A nanobody on the helical surface of a sigma-70-like protein

The most distinctive feature of this site is a proline on a target helix, a rigid, nonpolar residue that several aromatic side chains of the binder meet at once. The target is a sigma-70-like protein from the Terrabacteria group, and the binder is a nanobody of 121 residues. Everything described here, structures and binding effects alike, was computed; none of it was measured.

The target chain: MLDEAERRYRSGEILRLIAGDLGVSRQRLAERLRDRGVRLRGEQPSPEQVLEMCRRYEQGESLARVGAKVGFNASTVRTNLLRAGVALRDPHGRER

The starting nanobody: QVQLVETGGGLVQPGGSLRLSCAASGFTISSHFMGWARQVPGKGLEWVSYIFPGGYIDYQDSVKGRFTISRDNAKSTVYLQMNSLKPEDTAVYYCATALYDPSRGISFFSWGQGTQVTVSS

Backbone model:
């Protein structure tokens, strides 16, 4: 089921159509595809979400915890922190 | 003092083009998020396009292929080239940057005054 949804999405189908065929919300399907490592088209953190990632990270939260709070995986958080000019901490010395 | 001033709006026919300019002062634009948002009549504010310090650019799906964001760091100016304009692009367009408030420990957006774009036959 998710393998076919992923294949349809990668072939160019819009997420809303695929979710409708599966009888689930677009949001739920997007979360499932993200959990499988699929990068969604036009689905980047909003500027507001990036600012929130920066705030939480600079207050000491780990990449994973920031991601759990804002709704993105840790690799997406890392990418957007770097795009925003935030210096990342040493993983061994700063990750919590 | 941070200041953003938008220019270049106006009335244009469907299919036409406009170039918006955002003149920035009080900070270095290459080291800040810079973006364009619009307020369509009867709707809320929505992001149109933006550029991050590292050069990453994104566009709202409805404007991809028609609009192009760029910046000229020497002139402290951000541009939005808008081609193939449609009536649904009618809105007030605002330039924005992200700033940090050390007294509150938060980042926030600072906005210009806006420039009206009207696409009408």
């Amino acid at each position: 089921m998710l393998d076919e949804a992923e294949r349809r999405y990668r072939s160019g189908e819009i997420l809303r159509l695929i979710a409708g065929d599966l009888g689930v919300s677009r949001q739920r399907l997007a979360e499932r595809l993200r959990d499988r490592g699929v990068r969604l088209r036009g689905e980047q953190p909003s500027p507001e979400q990036v600012l929130e990632m920066c705030r939480r990270y600079e207050q000491g939260e780990s990449l994973a915890r920031v991601g759990a709070k804002v709704g993105f995986n840790a690799s997406t958080v890392r990418t957007n922190l770097l795009r925003a000019g935030v210096a990342l901490r040493d993983p061994h010395g700063r990750e919590r | 003092q941070v200041q953003l001033v938008e220019t270049g709006g106006g009335l244009v026919q469907p299919g036409g083009s406009l170039r918006l300019s955002c003149a920035a002062s009080g900070f270095t634009i290459s080291s800040h998020f810079m973006g364009w948002a619009r307020q369509v009549p009867g709707k809320g504010l929505e992001w149109v396009s933006y550029i991050f310090p590292g050069g990453y650019i994104d566009y709202q799906d409805s404007v991809k292929g028609r609009f192009t964001i760029s910046r000229d760091n020497a002139k402290s100016t951000v541009y939005l080239q808008m081609n193939s304009l449609k009536p649904e692009d009618t809105a007030v367009y605002y330039c924005a940057t992200a700033l940090y408030d050390p007294s509150r420990g938060i980042s926030f957006f600072s906005w210009g005054q806006g420039t009206q774009v009207t696409v009408s036959s």

Residues are numbered sequentially along each chain, not by an antibody scheme. The proline is the target's Pro47. In the starting model, the binder's Phe33 (CDR1), Trp47 (framework), Tyr50 (CDR2) and Phe109 (CDR3) all lay against it. Trp47 also hydrogen-bonded to the target's Glu48, and Phe109 reached Glu48 and Leu51, the latter shared with Ala98 (CDR3). On another side, CDR2 residues Phe52, Pro53 and Tyr56 covered the target's Val50, Arg83, Ala84 and Gln44. This design was the first reference.

The first candidate carried Gly105Lys/Phe108Val/Phe109Tyr, all in CDR3. In comparison to the reference, it showed a large predicted loss of affinity for the target. Phe109 had covered Pro47, Glu48 and Leu51, while Gly105 and Phe108 had only grazed Arg55 and Leu51. The model gave no reliable placement for the mutant, so its new contacts cannot be read, nor the loss assigned to one mutation.

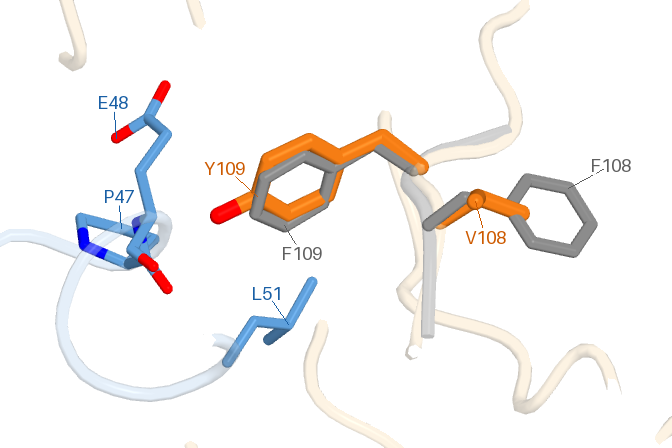
Phe109Tyr and Phe108Val laid onto the earlier pose beside the target's Pro47, Glu48 and Leu51, with old side chains gray, new ones orange and target residues blue. Dashes in these pictures mark polar contacts in a single prediction; the text counts only contacts that most of the models share.

The next candidate carried Phe109Tyr alone. By the model's reckoning, it was a weaker binder than the reference. The new tyrosine still touched the target's Glu48 and Leu51 but lost Pro47, and the pose shifted. A likely reason is that the added hydroxyl made the side chain more polar at a spot where the phenylalanine had met nonpolar surface.

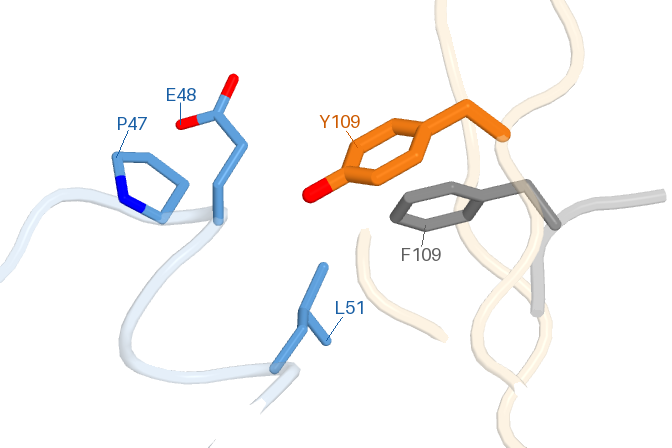
Phe109Tyr in close-up, with the target's Pro47, Glu48 and Leu51.

Pro53Ala/Ser103Pro/Phe109Tyr then combined that mutation with one in CDR2 and another in CDR3. Carrying all three, the binder was probably weaker than the reference. Pro53 had rested on the target's Ala84, and Ser103 had made no lasting contact. No dependable pose emerged, so the contributions of Pro53Ala and Ser103Pro remain unknown; Phe109Tyr had already been unfavorable by itself.

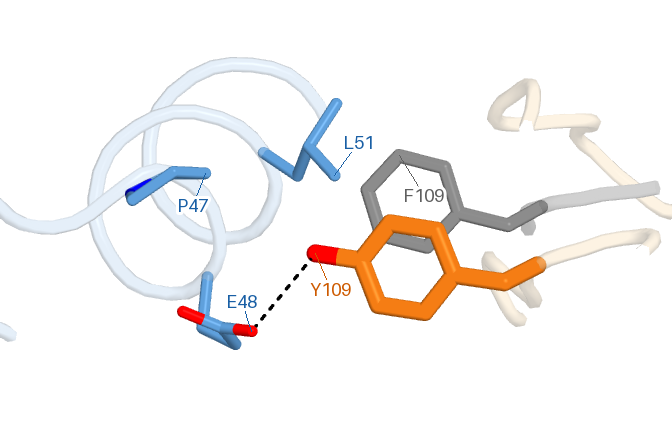
Phe109Tyr from the triple mutant, with the target's Pro47, Glu48 and Leu51.

The following candidate had a single CDR1 mutation, Phe33Ile. It was predicted to associate with the target far less readily than the reference. Phe33 had lain against the target's Pro47, and the model could not place the isoleucine variant with confidence. Isoleucine is nonpolar too, so the loss may reflect the missing aromatic ring, whose flat face suits a proline.

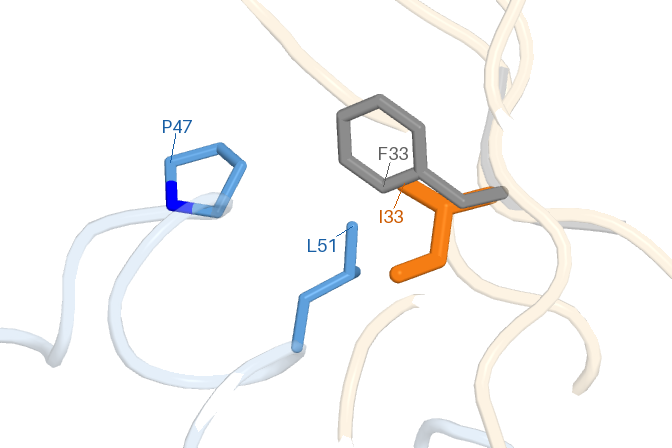
Phe33Ile laid onto the earlier pose, near the target's Pro47 and Leu51.

In CDR2, Tyr50Leu was tried by itself. Tyr50Leu versus the reference: much weaker, as predicted. Tyr50 had been another of the aromatic residues against the target's Pro47, and with leucine the modelled complex became unreliable. Again the replacement was nonpolar but lacked a ring, which may be why it did not serve.

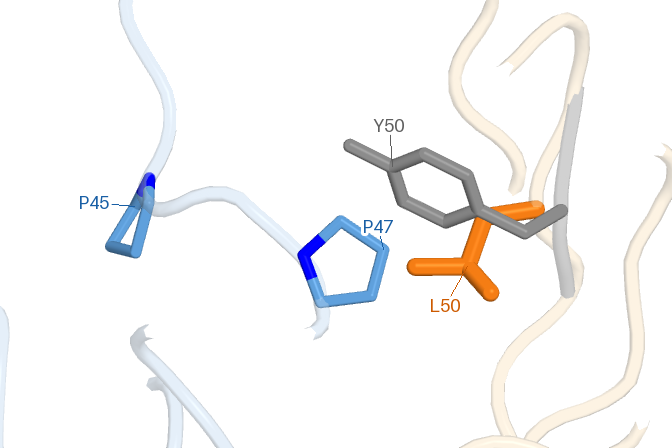
Tyr50Leu laid onto the earlier pose, near the target's Pro45 and Pro47.

Tyr56Val changed a CDR2 residue on the other side of the interface. In comparison to the reference, this candidate showed a large predicted loss of affinity. Tyr56 had covered the target's Gln44 and Arg83; no trustworthy pose was found for the valine. Valine is much smaller, and probably could not span the same surface.

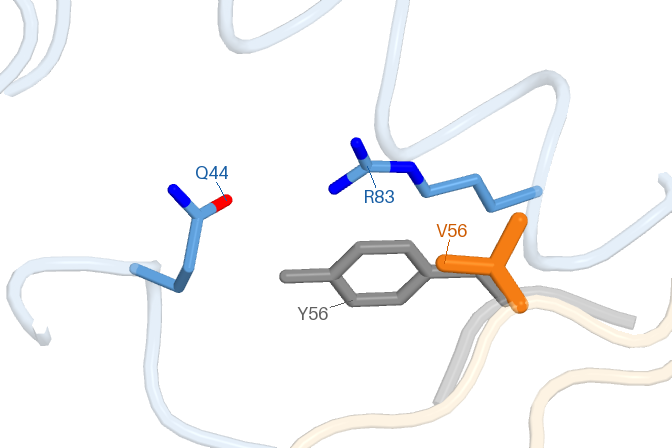
Tyr56Val laid onto the earlier pose, with the target's Gln44 and Arg83.

Tyr50Arg/Ser107Glu/Phe109Arg put three charged side chains into CDR2 and CDR3. By the model's reckoning, this candidate was a far weaker binder than the reference. Tyr50 and Phe109 had both met the target's Pro47, and Ser107 had only skimmed Leu51. The pose was again too uncertain to read. Charge in place of two aromatic residues on nonpolar surface is a plausible cause, though the three effects cannot be separated.

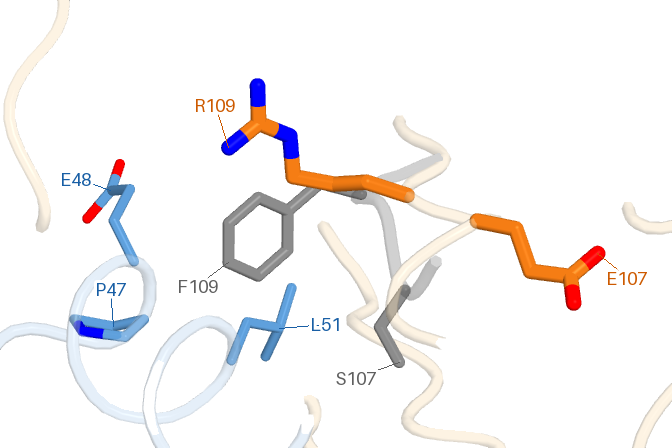
Phe109Arg and Ser107Glu laid onto the earlier pose, with the target's Pro47, Glu48 and Leu51.

Ser107Tyr/Phe108Ile altered two neighbors in CDR3. Carrying them, the binder was probably stronger than the reference, and it became the new reference. Where Ser107 had hardly met the target, Tyr107 covered Leu51 and Arg55 and hydrogen-bonded to Glu58. Ile108 had no lasting contact. The backbone of the binder's Gly54 gained a hydrogen bond with that of the target's Arg83, while Phe52 lost Arg83 and Phe109 lost Pro47. The larger, aromatic and polar Tyr107 probably helped, but the pair was never split.

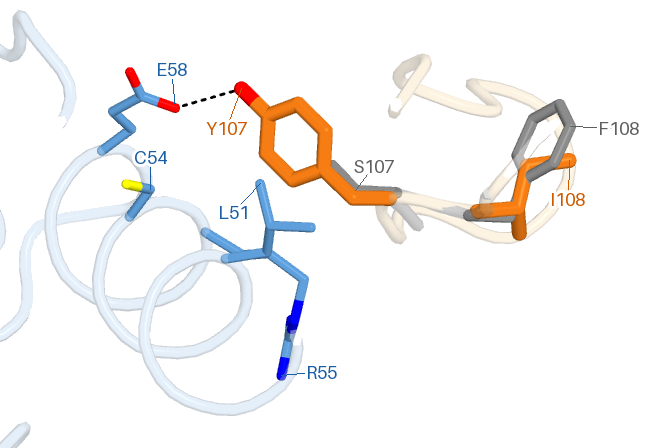
Ser107Tyr and Phe108Ile, with the target's Leu51, Cys54, Arg55 and Glu58.

Tyr50Ile/Tyr56Trp returned to CDR2, on the new reference. This candidate was predicted to associate far less readily with the target. Yet Ile50 still touched the target's Pro47, Trp56 still covered Arg83, and Phe52 regained Arg83. The listed contacts do not explain the result. It does agree with the earlier losses at positions 50 and 56, without showing which mutation was responsible here.

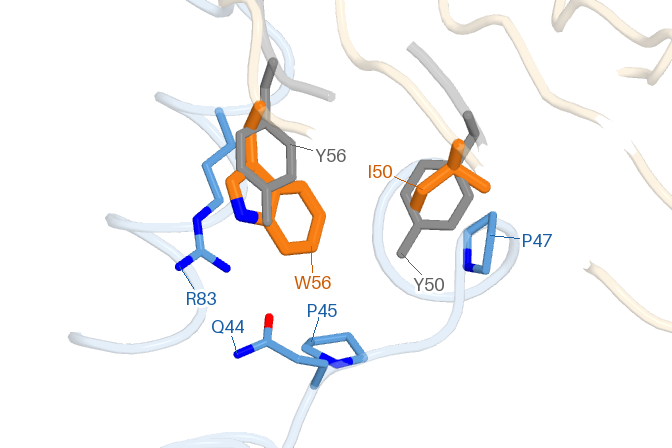
Tyr56Trp and Tyr50Ile, with the target's Gln44, Pro45, Pro47 and Arg83.

Gly54Pro was a single change in the CDR2 loop. Gly54Pro versus the reference: weaker, by prediction. The backbone hydrogen bond to the target's Arg83 disappeared, Pro54 made no lasting contact, and the binder adopted a different pose. Glycine is the most flexible residue and proline the most restricted, so the loop may no longer have been able to take its former shape.

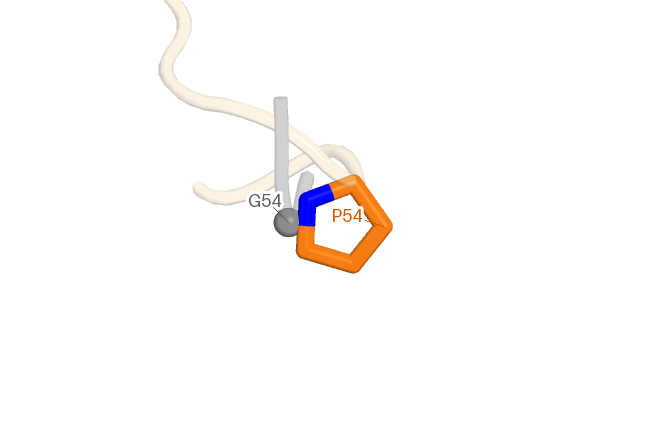
Gly54Pro in close-up, with no target residue near enough to be drawn.

Pro53Val/Tyr107Leu joined a CDR2 mutation to one in CDR3. In comparison to the reference, the candidate showed a predicted loss of affinity. Val53 only grazed the target's Ala84, and Leu107 kept Leu51 but lost Arg55 and the hydrogen bond to Glu58. The pose shifted: Phe33 and Phe52 gained Leu51 and Tyr100 gained Arg55, while Ala98 lost Leu51 and Gly54 its backbone bond. A leucine side chain cannot hydrogen-bond, which may account for part of the loss.

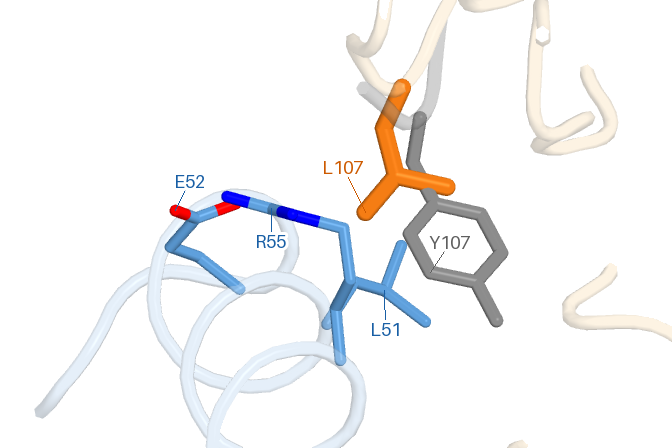
Tyr107Leu, with the target's Leu51, Glu52 and Arg55.

Gly54Pro/Ala98Ile/Tyr107Leu gathered two mutations already seen and a new one in CDR3. By the model's reckoning, this candidate was far weaker than the reference. Pro54 again lacked the backbone bond to the target's Arg83, Ile98 scarcely met Leu51, and Leu107 lay on Cys54, with only its backbone hydrogen-bonded to Arg55. Phe52 gained Arg83 and Phe109 gained Pro47, but Pro53 left Ala84. The lost side-chain bond to Glu58 probably contributed; Ala98Ile cannot be judged separately.

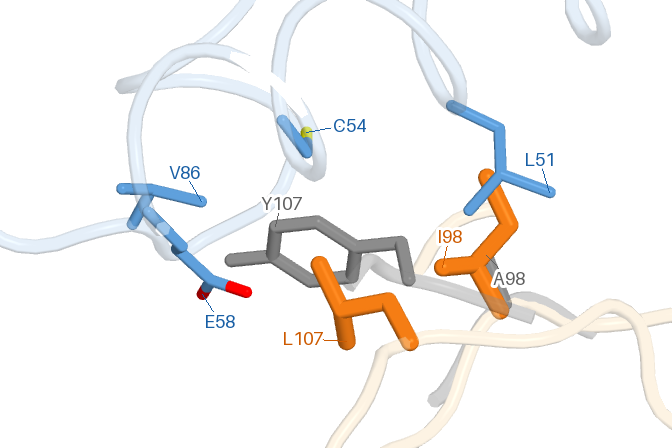
Tyr107Leu and Ala98Ile, with the target's Leu51, Cys54, Glu58 and Val86.

Phe52Trp/Ala98Met/Tyr100Arg changed one CDR2 and two CDR3 residues. Carrying these mutations, the binder was probably stronger than the reference, and it took over that role. Trp52 gave up the target's Pro47 but kept Val50 and Ala84 and added Arg83; Met98 stayed on Leu51. Tyr100 had only brushed Gln59, whereas Arg100 formed a salt bridge with Glu58. Tyr107 gained contact with Cys54 and Glu58, and Phe109 regained Pro47. The Gly54 backbone bond was lost, so that bond was evidently not indispensable. The pairing of opposite charges is a likely source of the gain, though the three mutations were not tested apart.

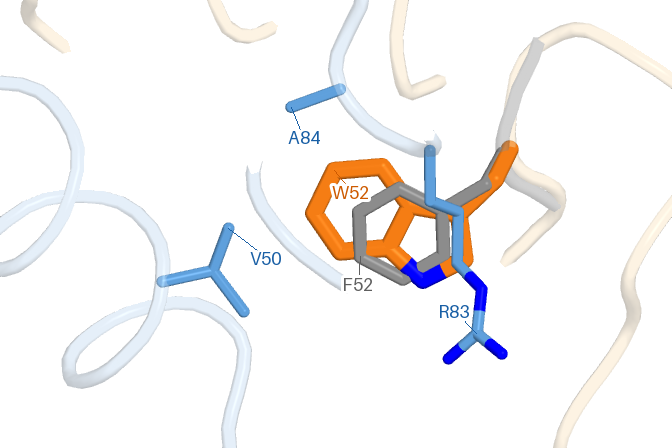
Phe52Trp, with the target's Val50, Arg83 and Ala84.

Phe33Ser/Tyr107Met was built on this new reference. The candidate was predicted to associate far less readily with the target. Ser33 lost the target's Pro47; Met107 kept Cys54 and its backbone hydrogen bond to Arg55, but not Glu58 or Val86. Met98 gained Val50, while the framework Asp61 lost its salt bridge with the target's Arg26. Small, polar serine was probably a poor substitute for an aromatic ring, although the share of each mutation is unknown.

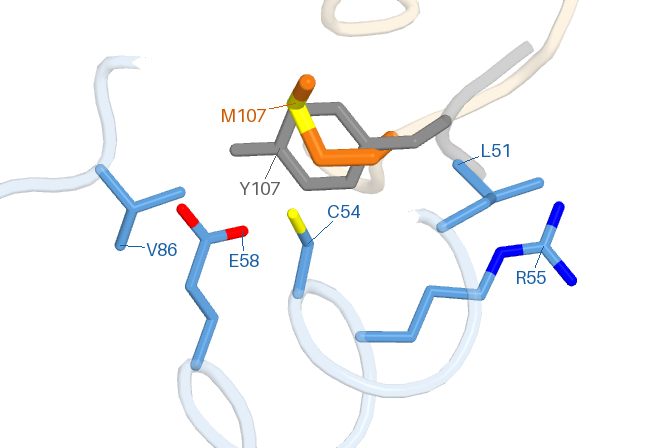
Tyr107Met, with the target's Leu51, Cys54, Arg55, Glu58 and Val86.

Ile108Arg was a single CDR3 mutation. Ile108Arg versus the reference: stronger, by prediction, and so carried forward. Ile108 had lightly touched the target's Leu51 and Arg55, and Arg108 only grazed Leu51. Met98 gained Pro47. These small changes do not clearly explain the improvement.

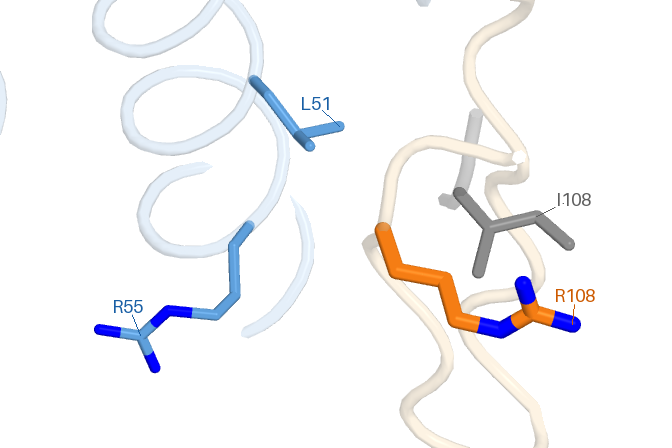
Ile108Arg, with the target's Leu51 and Arg55.

Met98Glu/Arg100Lys/Tyr107His altered three CDR3 residues of the latest reference. In comparison to it, this candidate showed a large predicted loss of affinity. Glu98 kept the target's Leu51 but lost Pro47. Lys100 retained the salt bridge with Glu58 but not the contacts with Cys54 and Val86. His107 kept its hydrogen bond to Glu58 and most of its other contacts. Trp52 gained Pro47, and Pro102 lost Glu58. A charged glutamate against nonpolar surface is one plausible cause, but the mutations were not separated.

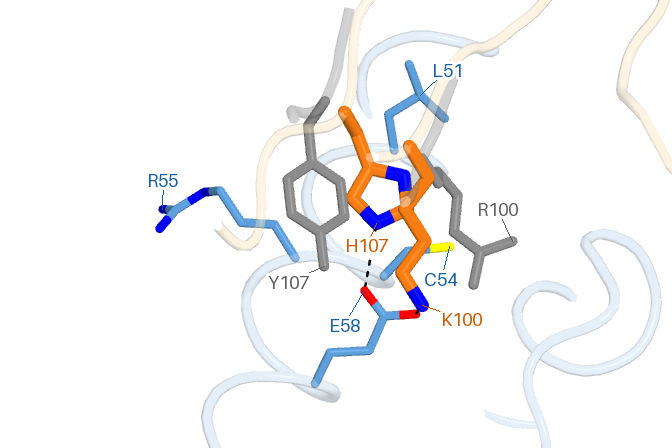
Tyr107His and Arg100Lys, with the target's Leu51, Cys54, Arg55 and Glu58.

The best design overall was therefore the Ile108Arg candidate, which differs from the start by Phe52Trp, Ala98Met, Tyr100Arg, Ser107Tyr and Phe108Arg. It was predicted to bind far better than the starting nanobody, with a confidently modelled interface.

The best design: QVQLVETGGGLVQPGGSLRLSCAASGFTISSHFMGWARQVPGKGLEWVSYIWPGGYIDYQDSVKGRFTISRDNAKSTVYLQMNSLKPEDTAVYYCATMLRDPSRGIYRFSWGQGTQVTVSS

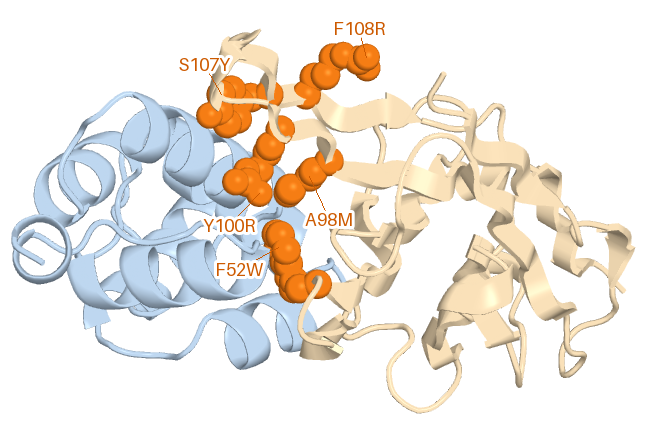
The whole complex, with the target pale blue, the binder pale orange and the side chains that differ from the start shown as orange spheres.

Taken together, the predictions favor a binder that surrounds the target's Pro47 with aromatic side chains. Phe33 and Tyr50 should stay, since isoleucine at 33 and leucine at 50 were each costly alone, and so should Phe109, where even tyrosine was unfavorable. Trp47 was never varied, but it held Pro47 and Glu48 throughout. Toward the target's Arg83, Tyr56 should not shrink to valine, and Trp52 appears suitable, though it was tested only in company. Position 54 favors glycine over proline. Around the target's Glu58, the predictions favor a tyrosine at 107, able both to cover surface and to hydrogen-bond, and an arginine at 100 for its opposite charge. Leucine, methionine and histidine at 107, and lysine at 100, appeared only in weaker combinations, so their individual costs remain uncertain. Position 98 seems to suit methionine, and glutamate there is best avoided, with the same reservation. Arginine at 108 was favored on its own, for reasons the contacts leave open.